# An antibody Fv against dynein light chain roadblock

Target, dynein light chain roadblock from Drosophilinae: MSAEVEELLKRFQSMKNVTGIVVVDNDGIPIKTTLDYTLTLHYAALMQTVREKARQVVLDLDATNEFTFLRLRTEQNEVMLCPQEDYFIMVIQSPCD

Starting Fv: VH: EVQLVESGGGLVQPGGSLKLSCAASGFTSRVVGTNWVRQAPGKGLEWVARIFTKRFYEDTYYADSVKDRFTISRDDSKNTAYLQMNNLKTEDTAVYYCAREVFRGPVYYQYWGQGTLVTVSS VL: QTVVTQEPSLTVSPGGTVTLTCGSSTGAVTTGYLPNWVQQKPGQAPRGLIGSTSYRISGTPARFSGSLLGGKAALTLSGVQPEDEAEYYCLLYYSDLDVFGGGTKLTVL

A model of the two together, with the target as the first chain:
Amino acid sequence: MSAEVEELLKRFQSMKNVTGIVVVDNDGIPIKTTLDYTLTLHYAALMQTVREKARQVVLDLDATNEFTFLRLRTEQNEVMLCPQEDYFIMVIQSPCD
Amino acid sequence: EVQLVESGGGLVQPGGSLKLSCAASGFTSRVVGTNWVRQAPGKGLEWVARIFTKRFYEDTYYADSVKDRFTISRDDSKNTAYLQMNNLKTEDTAVYYCAREVFRGPVYYQYWGQGTLVTVSS
Amino acid sequence: QTVVTQEPSLTVSPGGTVTLTCGSSTGAVTTGYLPNWVQQKPGQAPRGLIGSTSYRISGTPARFSGSLLGGKAALTLSGVQPEDEAEYYCLLYYSDLDVFGGGTKLTVL
Repeated sequence: MSAEVEELLKRFQSMKNVTGIVVVDNDGIPIKTTLDYTLTLHYAALMQTVREKARQVVLDLDATNEFTFLRLRTEQNEVMLCPQEDYFIMVIQSPCD
Repeated sequence: EVQLVESGGGLVQPGGSLKLSCAASGFTSRVVGTNWVRQAPGKGLEWVARIFTKRFYEDTYYADSVKDRFTISRDDSKNTAYLQMNNLKTEDTAVYYCAREVFRGPVYYQYWGQGTLVTVSS
Repeated sequence: QTVVTQEPSLTVSPGGTVTLTCGSSTGAVTTGYLPNWVQQKPGQAPRGLIGSTSYRISGTPARFSGSLLGGKAALTLSGVQPEDEAEYYCLLYYSDLDVFGGGTKLTVL
């Protein structure tokens, strides 16, 4: 698990315009981050609500479906939520366009 | 449920050293860090130092007033955090509390010890 | 140098309503500062009341509420009780450091 998370972090860190990465466990507690402590906790708390709602929307639309990816684009950045078996990966990117 | 007990306080002369301990009974995966907070007689609370759990690589942070003199550490096998205080000054006289912060989405200082008195006096 | 500012003292009658504020020298207080409120009664250890702006920590009476108000963190007590007489500290998170305010002494008369 730790080695798998490290490899995923390396892969995402090599992506264009990544400005932050946060990995949370199944309870939503951050376990890896590239951001400062306060910002990590703030993102983790806010995105916990978003991913819970996203999962519920997917299941309410089709109970046989599964939430696999969400991209939230704002004027300032993008936040991607990537569910995994035992954790969630949160990637913050600056806009390319 | 977590309970915190500080120990190691006492009387010391300026320039001396003390090591404080914060022993925890109980465990929760929600704890993200341990902090030392001090309170000089008749004064307010002052944050001193933090050490994160292994999930945050046990990173340490210090208030400017104690940087390079104090070292925070932890020992998971004893469920204990420590504050090594070197080159103590009279202005370091205070009750030292340990506090553990938790993350439940919200983040907050949930567990507090009863404090240990450090007196720095000639 | 970062300073967290609170009213030094406030007085309220039993049953009244009072709001304590918490300002930052760095600018308006947002939810990103994760404002906390801590109570300390004379001779006692501090006790957490509110986390992350408005989250009522377990055991905190419902008469305590946290919010943002006018660019400051705020702690509102509605229906103040005599046992609420205490010192109240605001705690703000700054990147990797925490800073306490100077505390507000609340007197219930």

The site comprised a target helix bearing Tyr37, Thr38, Leu41, His42 and Ala45, plus the preceding strand and loop residues from Asp25 to Asp36. Below, "heavy-chain" and "light-chain" always mean the antibody, numbered sequentially along each chain. All structures and binding outcomes were computed predictions, not measurements. Each variant was built on the best design so far, the parent, and compared with it.

## CDR-H2, CDR-H3 and CDR-L3

The heavy-chain Phe52→Leu mutation was predicted to help binding greatly. Both side chains lay against target Tyr37, and light-chain Leu34 gained contact with target Leu41. The smaller, more flexible leucine may have let the helix settle better while preserving a nonpolar contact. This variant became the parent.

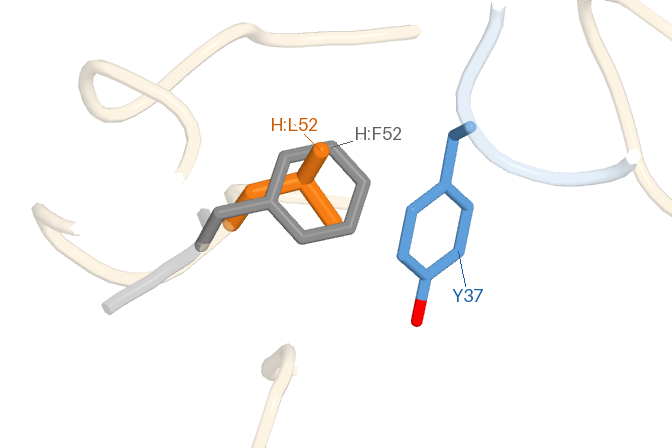
Heavy-chain Phe52→Leu beside target Tyr37, with the old side chain gray, the new one orange and the target blue. Throughout, dashed lines are the polar contacts of just the one model drawn; the discussion ignores those that don't recur across predictions.

When heavy-chain Tyr57→Trp and light-chain Ser95→Pro were modeled together, the complex was stabilized. Tyrosine's hydrogen bond to target Lys32 gave way to tryptophan packing against Met1 and Lys32. Serine had only grazed target Asp36 and Thr38, whereas proline rested on Asp36. Heavy-chain Tyr61 and light-chain Tyr93 also gained contact with target Tyr37. Either a broader ring or a stiffer loop could have helped, and both mutations were carried forward.

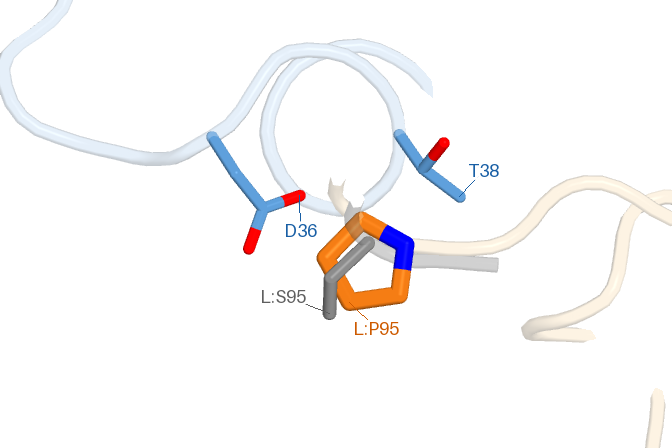
Light-chain Ser95→Pro beside target Asp36 and Thr38.

Heavy-chain Gly105→Val with light-chain Tyr94→Thr appeared highly detrimental to predicted binding. In the parent, the glycine had skimmed target Ala45, and the tyrosine had made a backbone hydrogen bond to target Thr38. The variant could not be placed reliably, so its contacts could not show which mutation mattered. Neither was kept.

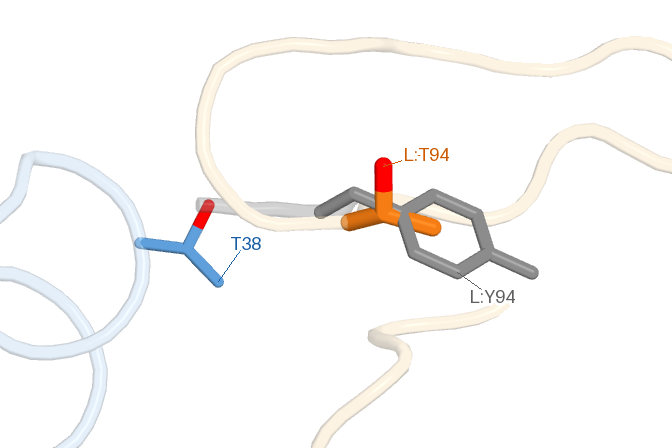
Light-chain Tyr94→Thr beside target Thr38.

With heavy-chain Trp57→Met and light-chain Pro95→Ser, computed binding came out about equal to the parent's. Methionine held on to target Lys32 but not Met1. Serine still met target Asp36 and added backbone hydrogen bonds with Thr38, while light-chain Tyr94 lost its own bond there and heavy-chain Tyr61 left target Tyr37. Gains and losses may have canceled, and the parent stayed.

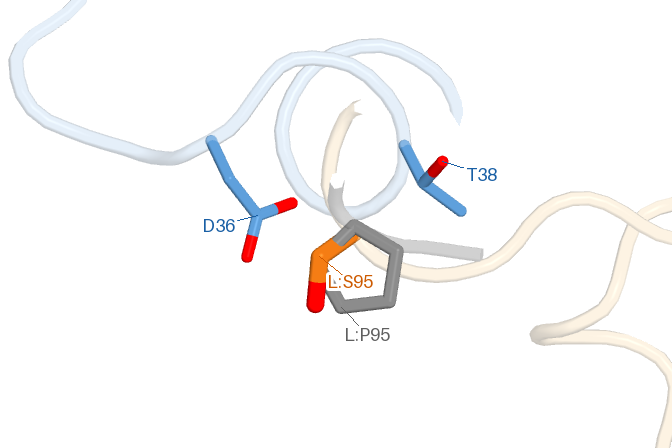
Light-chain Pro95→Ser beside target Asp36 and Thr38.

The predicted binding outlook for heavy-chain Gly105→Ala was strongly negative. As in the valine-containing variant, no reliable pose emerged, although only a methyl group had been added. CDR-H3 may have passed too close to target Ala45 to fit a side chain, or needed a backbone shape that favors glycine. Glycine was retained.

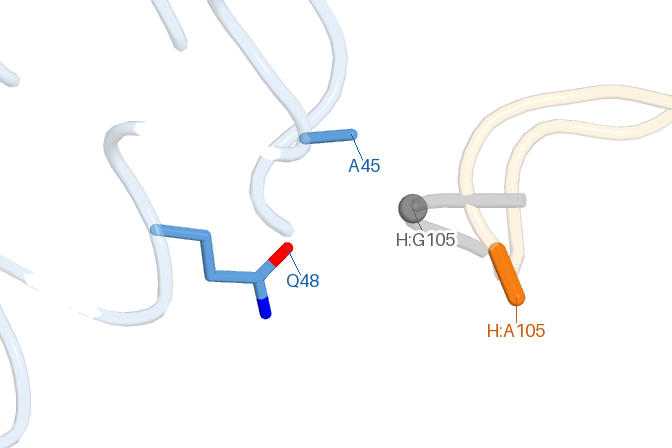
Heavy-chain Gly105→Ala laid onto the parent's pose, near target Ala45 and Gln48.

The light-chain Tyr93→Phe mutation was predicted to be neutral for binding. The ring stayed against target Thr38 but lost Tyr37, and heavy-chain Phe56 lost target Thr40. The hydroxyl therefore seemed dispensable, though the mutation was not adopted.

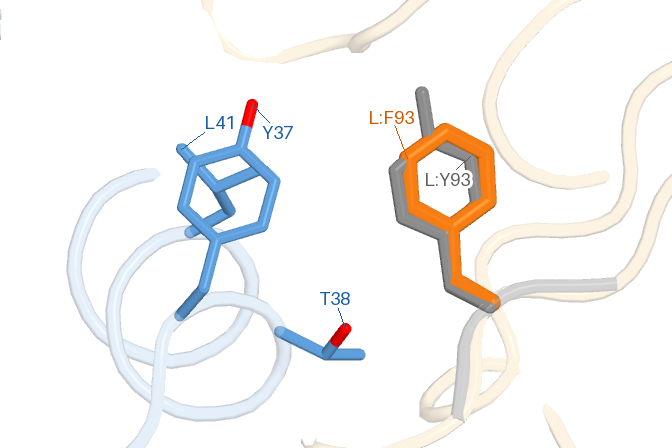
Light-chain Tyr93→Phe among target Tyr37, Thr38 and Leu41.

## CDR-L1 and the target helix

When light-chain Leu34→Phe was modeled, the complex was destabilized. Phenylalanine touched target Thr38, Leu41 and His42, just as leucine had, and light-chain Thr31 gained a hydrogen bond to that histidine. However, heavy-chain Tyr61 and light-chain Tyr93 lost target Tyr37, and light-chain Tyr94 lost its bond to target Thr38. The bulkier ring may have nudged the helix away from these partners. Leucine stayed.

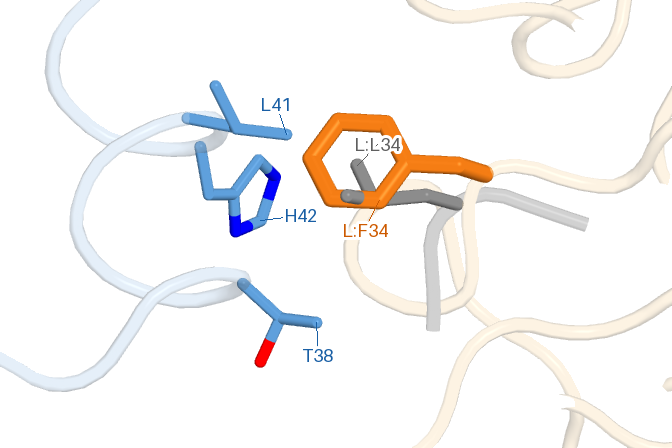
Light-chain Leu34→Phe beside target Thr38, Leu41 and His42.

Light-chain Leu34→Pro appeared severely detrimental to modeled binding. Proline made no lasting contact with the helix. Across the interface, heavy-chain Arg50 left target Tyr37 and heavy-chain Arg55 lost its salt bridge to target Asp25, although other contacts formed. Proline probably lacked leucine's reach and may have bent the loop. It was not kept.

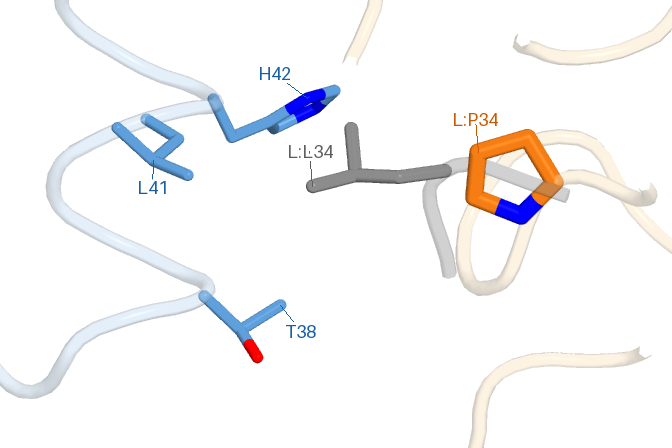
Light-chain Leu34→Pro with target Thr38, Leu41 and His42.

With heavy-chain Glu101→Met and light-chain Leu34→Tyr, predicted binding came out much weaker than the parent's. Glutamate had packed against and hydrogen-bonded to target Tyr37, which methionine scarcely reached. The new tyrosine bonded to the backbone of target His42 but gave up Thr38 and Leu41, and heavy-chain Arg55 again lost target Asp25. Either the missing polar partner or the added bulk could have been responsible, and the pair was dropped.

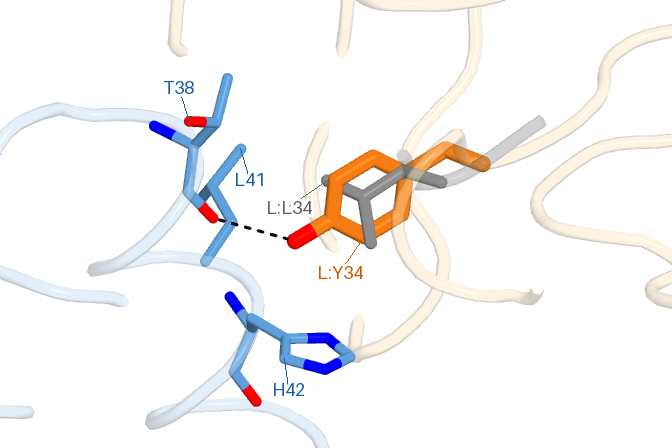
Light-chain Leu34→Tyr near target Thr38, Leu41 and His42.

## The heavy-chain loops, from target Asp27 to the helix

For heavy-chain Trp57→Phe, the computed binding outlook was likely neutral. The smaller ring lay on target Thr33 instead of Met1 and Lys32, and heavy-chain Phe56 lost target Thr40. This position seemed to accept more than one packing arrangement. Tryptophan remained.

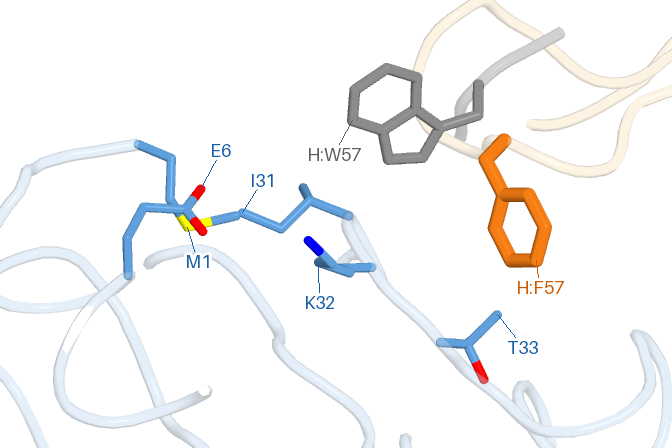
Heavy-chain Trp57→Phe among target Met1, Glu6, Ile31, Lys32 and Thr33.

The heavy-chain Arg50→Val mutation was predicted to hurt binding badly. Arginine had lain against target Tyr37, while valine found no stable contact, presumably because it was too short. Heavy-chain Arg30 also lost its hydrogen bond to the backbone of target Asp27. The parent was unchanged.

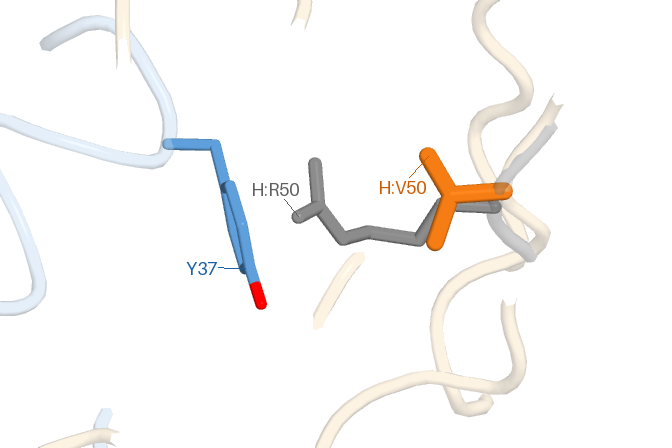
Heavy-chain Arg50→Val with target Tyr37.

When heavy-chain Gly33→Ala was modeled, the complex was stabilized. Glycine had made no consistent contact, and alanine only brushed target Tyr37. Elsewhere, heavy-chain Arg50 gained a hydrogen bond to that tyrosine, and heavy-chain Arg30 and Phe56 reached target Ile29, while contacts with target Thr40 and Ala44 lapsed. The methyl group may have acted indirectly, steadying CDR-H1 and its neighbors. This variant became the parent.

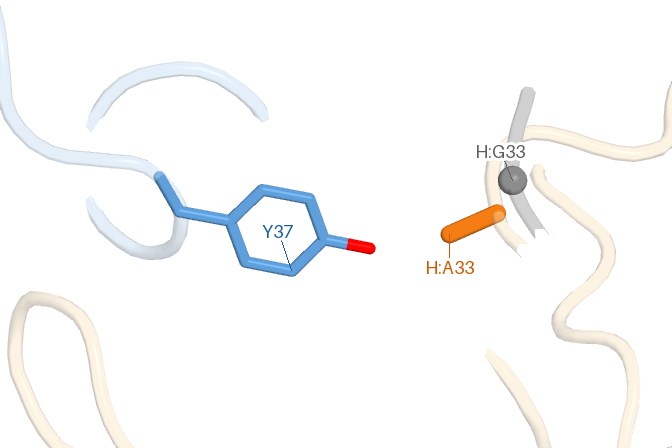
Heavy-chain Gly33→Ala beside target Tyr37.

Heavy-chain Arg50→Trp appeared strongly detrimental to predicted binding. Tryptophan still met target Tyr37, but without arginine's hydrogen bond, and heavy-chain Arg30 and Arg55 lost their polar links to target Asp27. New packing elsewhere evidently did not compensate. Together with the valine result, this suggested a need for arginine's combination of reach, flexibility and polarity. Arginine was retained.

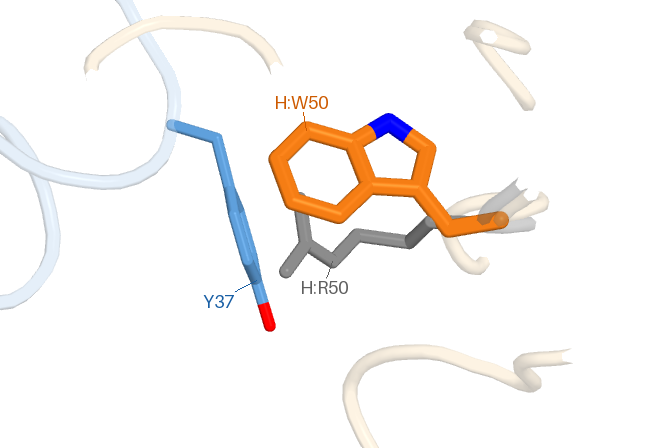
Heavy-chain Arg50→Trp beside target Tyr37.

With heavy-chain Phe103→Ser, computed binding came out far weaker than the parent's. The ring had bridged target Ile29 and Pro30 in the loop and Leu41 and Ala45 on the helix. Serine engaged none of them steadily, and heavy-chain Arg30 also slipped off target Ile29. A small polar side chain probably left this hydrophobic patch uncovered, and it was not kept.

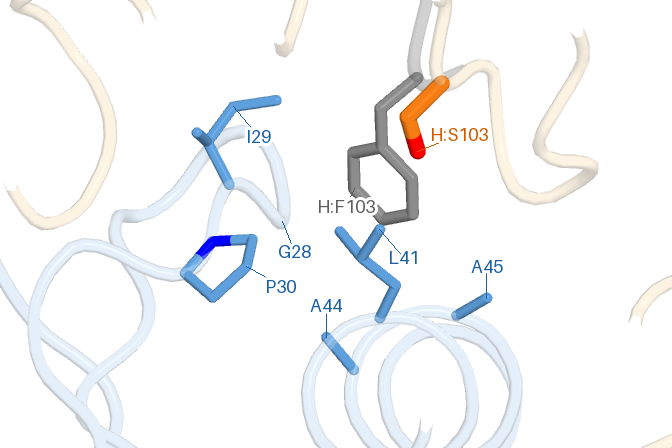
Heavy-chain Phe103→Ser among target Gly28, Ile29, Pro30, Leu41, Ala44 and Ala45.

The predicted binding outlook for heavy-chain Arg30→Ser with heavy-chain Trp57→Tyr was negative. Serine gave up arginine's hydrogen bond to the target Asp27 backbone and its contact with Ile29. In this parent, tryptophan sat differently than before, spanning target Pro30, Thr33, Tyr37, Thr40 and Leu41; tyrosine kept only Thr33. Heavy-chain Arg50 also lost its hydrogen bond to target Tyr37. Either mutation could have caused the decline, and neither was carried forward.

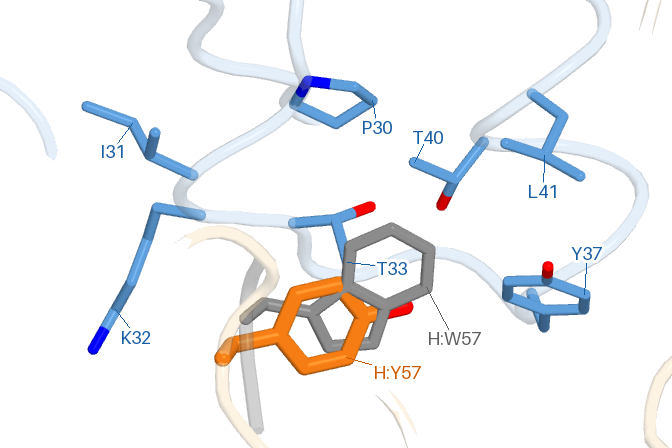
Heavy-chain Trp57→Tyr with target residues including Pro30, Thr33, Tyr37, Thr40 and Leu41.

## The whole interface

The best design carried heavy-chain Gly33→Ala, Phe52→Leu and Tyr57→Trp, plus light-chain Ser95→Pro. Its interface was modeled with confidence, and its predicted binding ranked far above that of the starting Fv.

Final Fv: VH: EVQLVESGGGLVQPGGSLKLSCAASGFTSRVVATNWVRQAPGKGLEWVARILTKRFWEDTYYADSVKDRFTISRDDSKNTAYLQMNNLKTEDTAVYYCAREVFRGPVYYQYWGQGTLVTVSS VL: QTVVTQEPSLTVSPGGTVTLTCGSSTGAVTTGYLPNWVQQKPGQAPRGLIGSTSYRISGTPARFSGSLLGGKAALTLSGVQPEDEAEYYCLLYYPDLDVFGGGTKLTVL

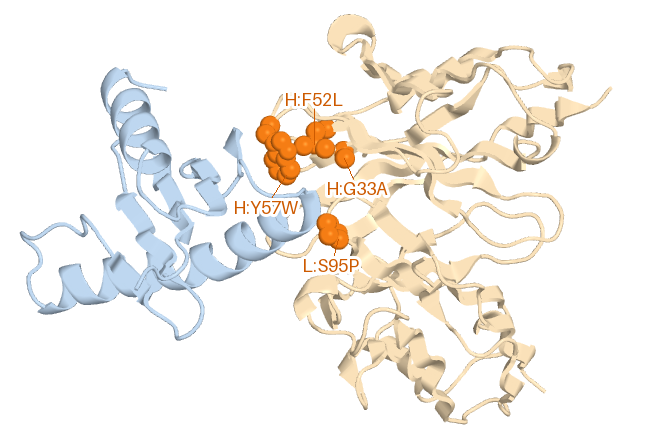
The final complex, with the target pale blue, the Fv pale orange and side chains that differ from the start as orange spheres.

The predictions favored a binder that surrounded target Tyr37 with both polar and nonpolar partners. On the heavy chain, these were Arg50 and Glu101 for hydrogen bonding, leucine over phenylalanine at 52, and alanine over glycine at 33, though Glu101 was never changed alone. They also favored an aromatic ring at heavy-chain 103, covering the patch between target Ile29 and Leu41, and a medium-sized aliphatic side chain at light-chain 34, against target Thr38 and His42. Heavy-chain Arg30 and Arg55 met the target's acidic edge at Asp25 and Asp27, but their separate contributions were not isolated.

There was some latitude at heavy-chain 57 and light-chain 93, where phenylalanine served about as well, and the value of light-chain Pro95 on its own remained unresolved. The predictions argued against adding a side chain at heavy-chain Gly105, replacing heavy-chain Arg50 with a short or bulky hydrophobic residue, making heavy-chain 103 small and polar, or putting proline or an aromatic ring at light-chain 34.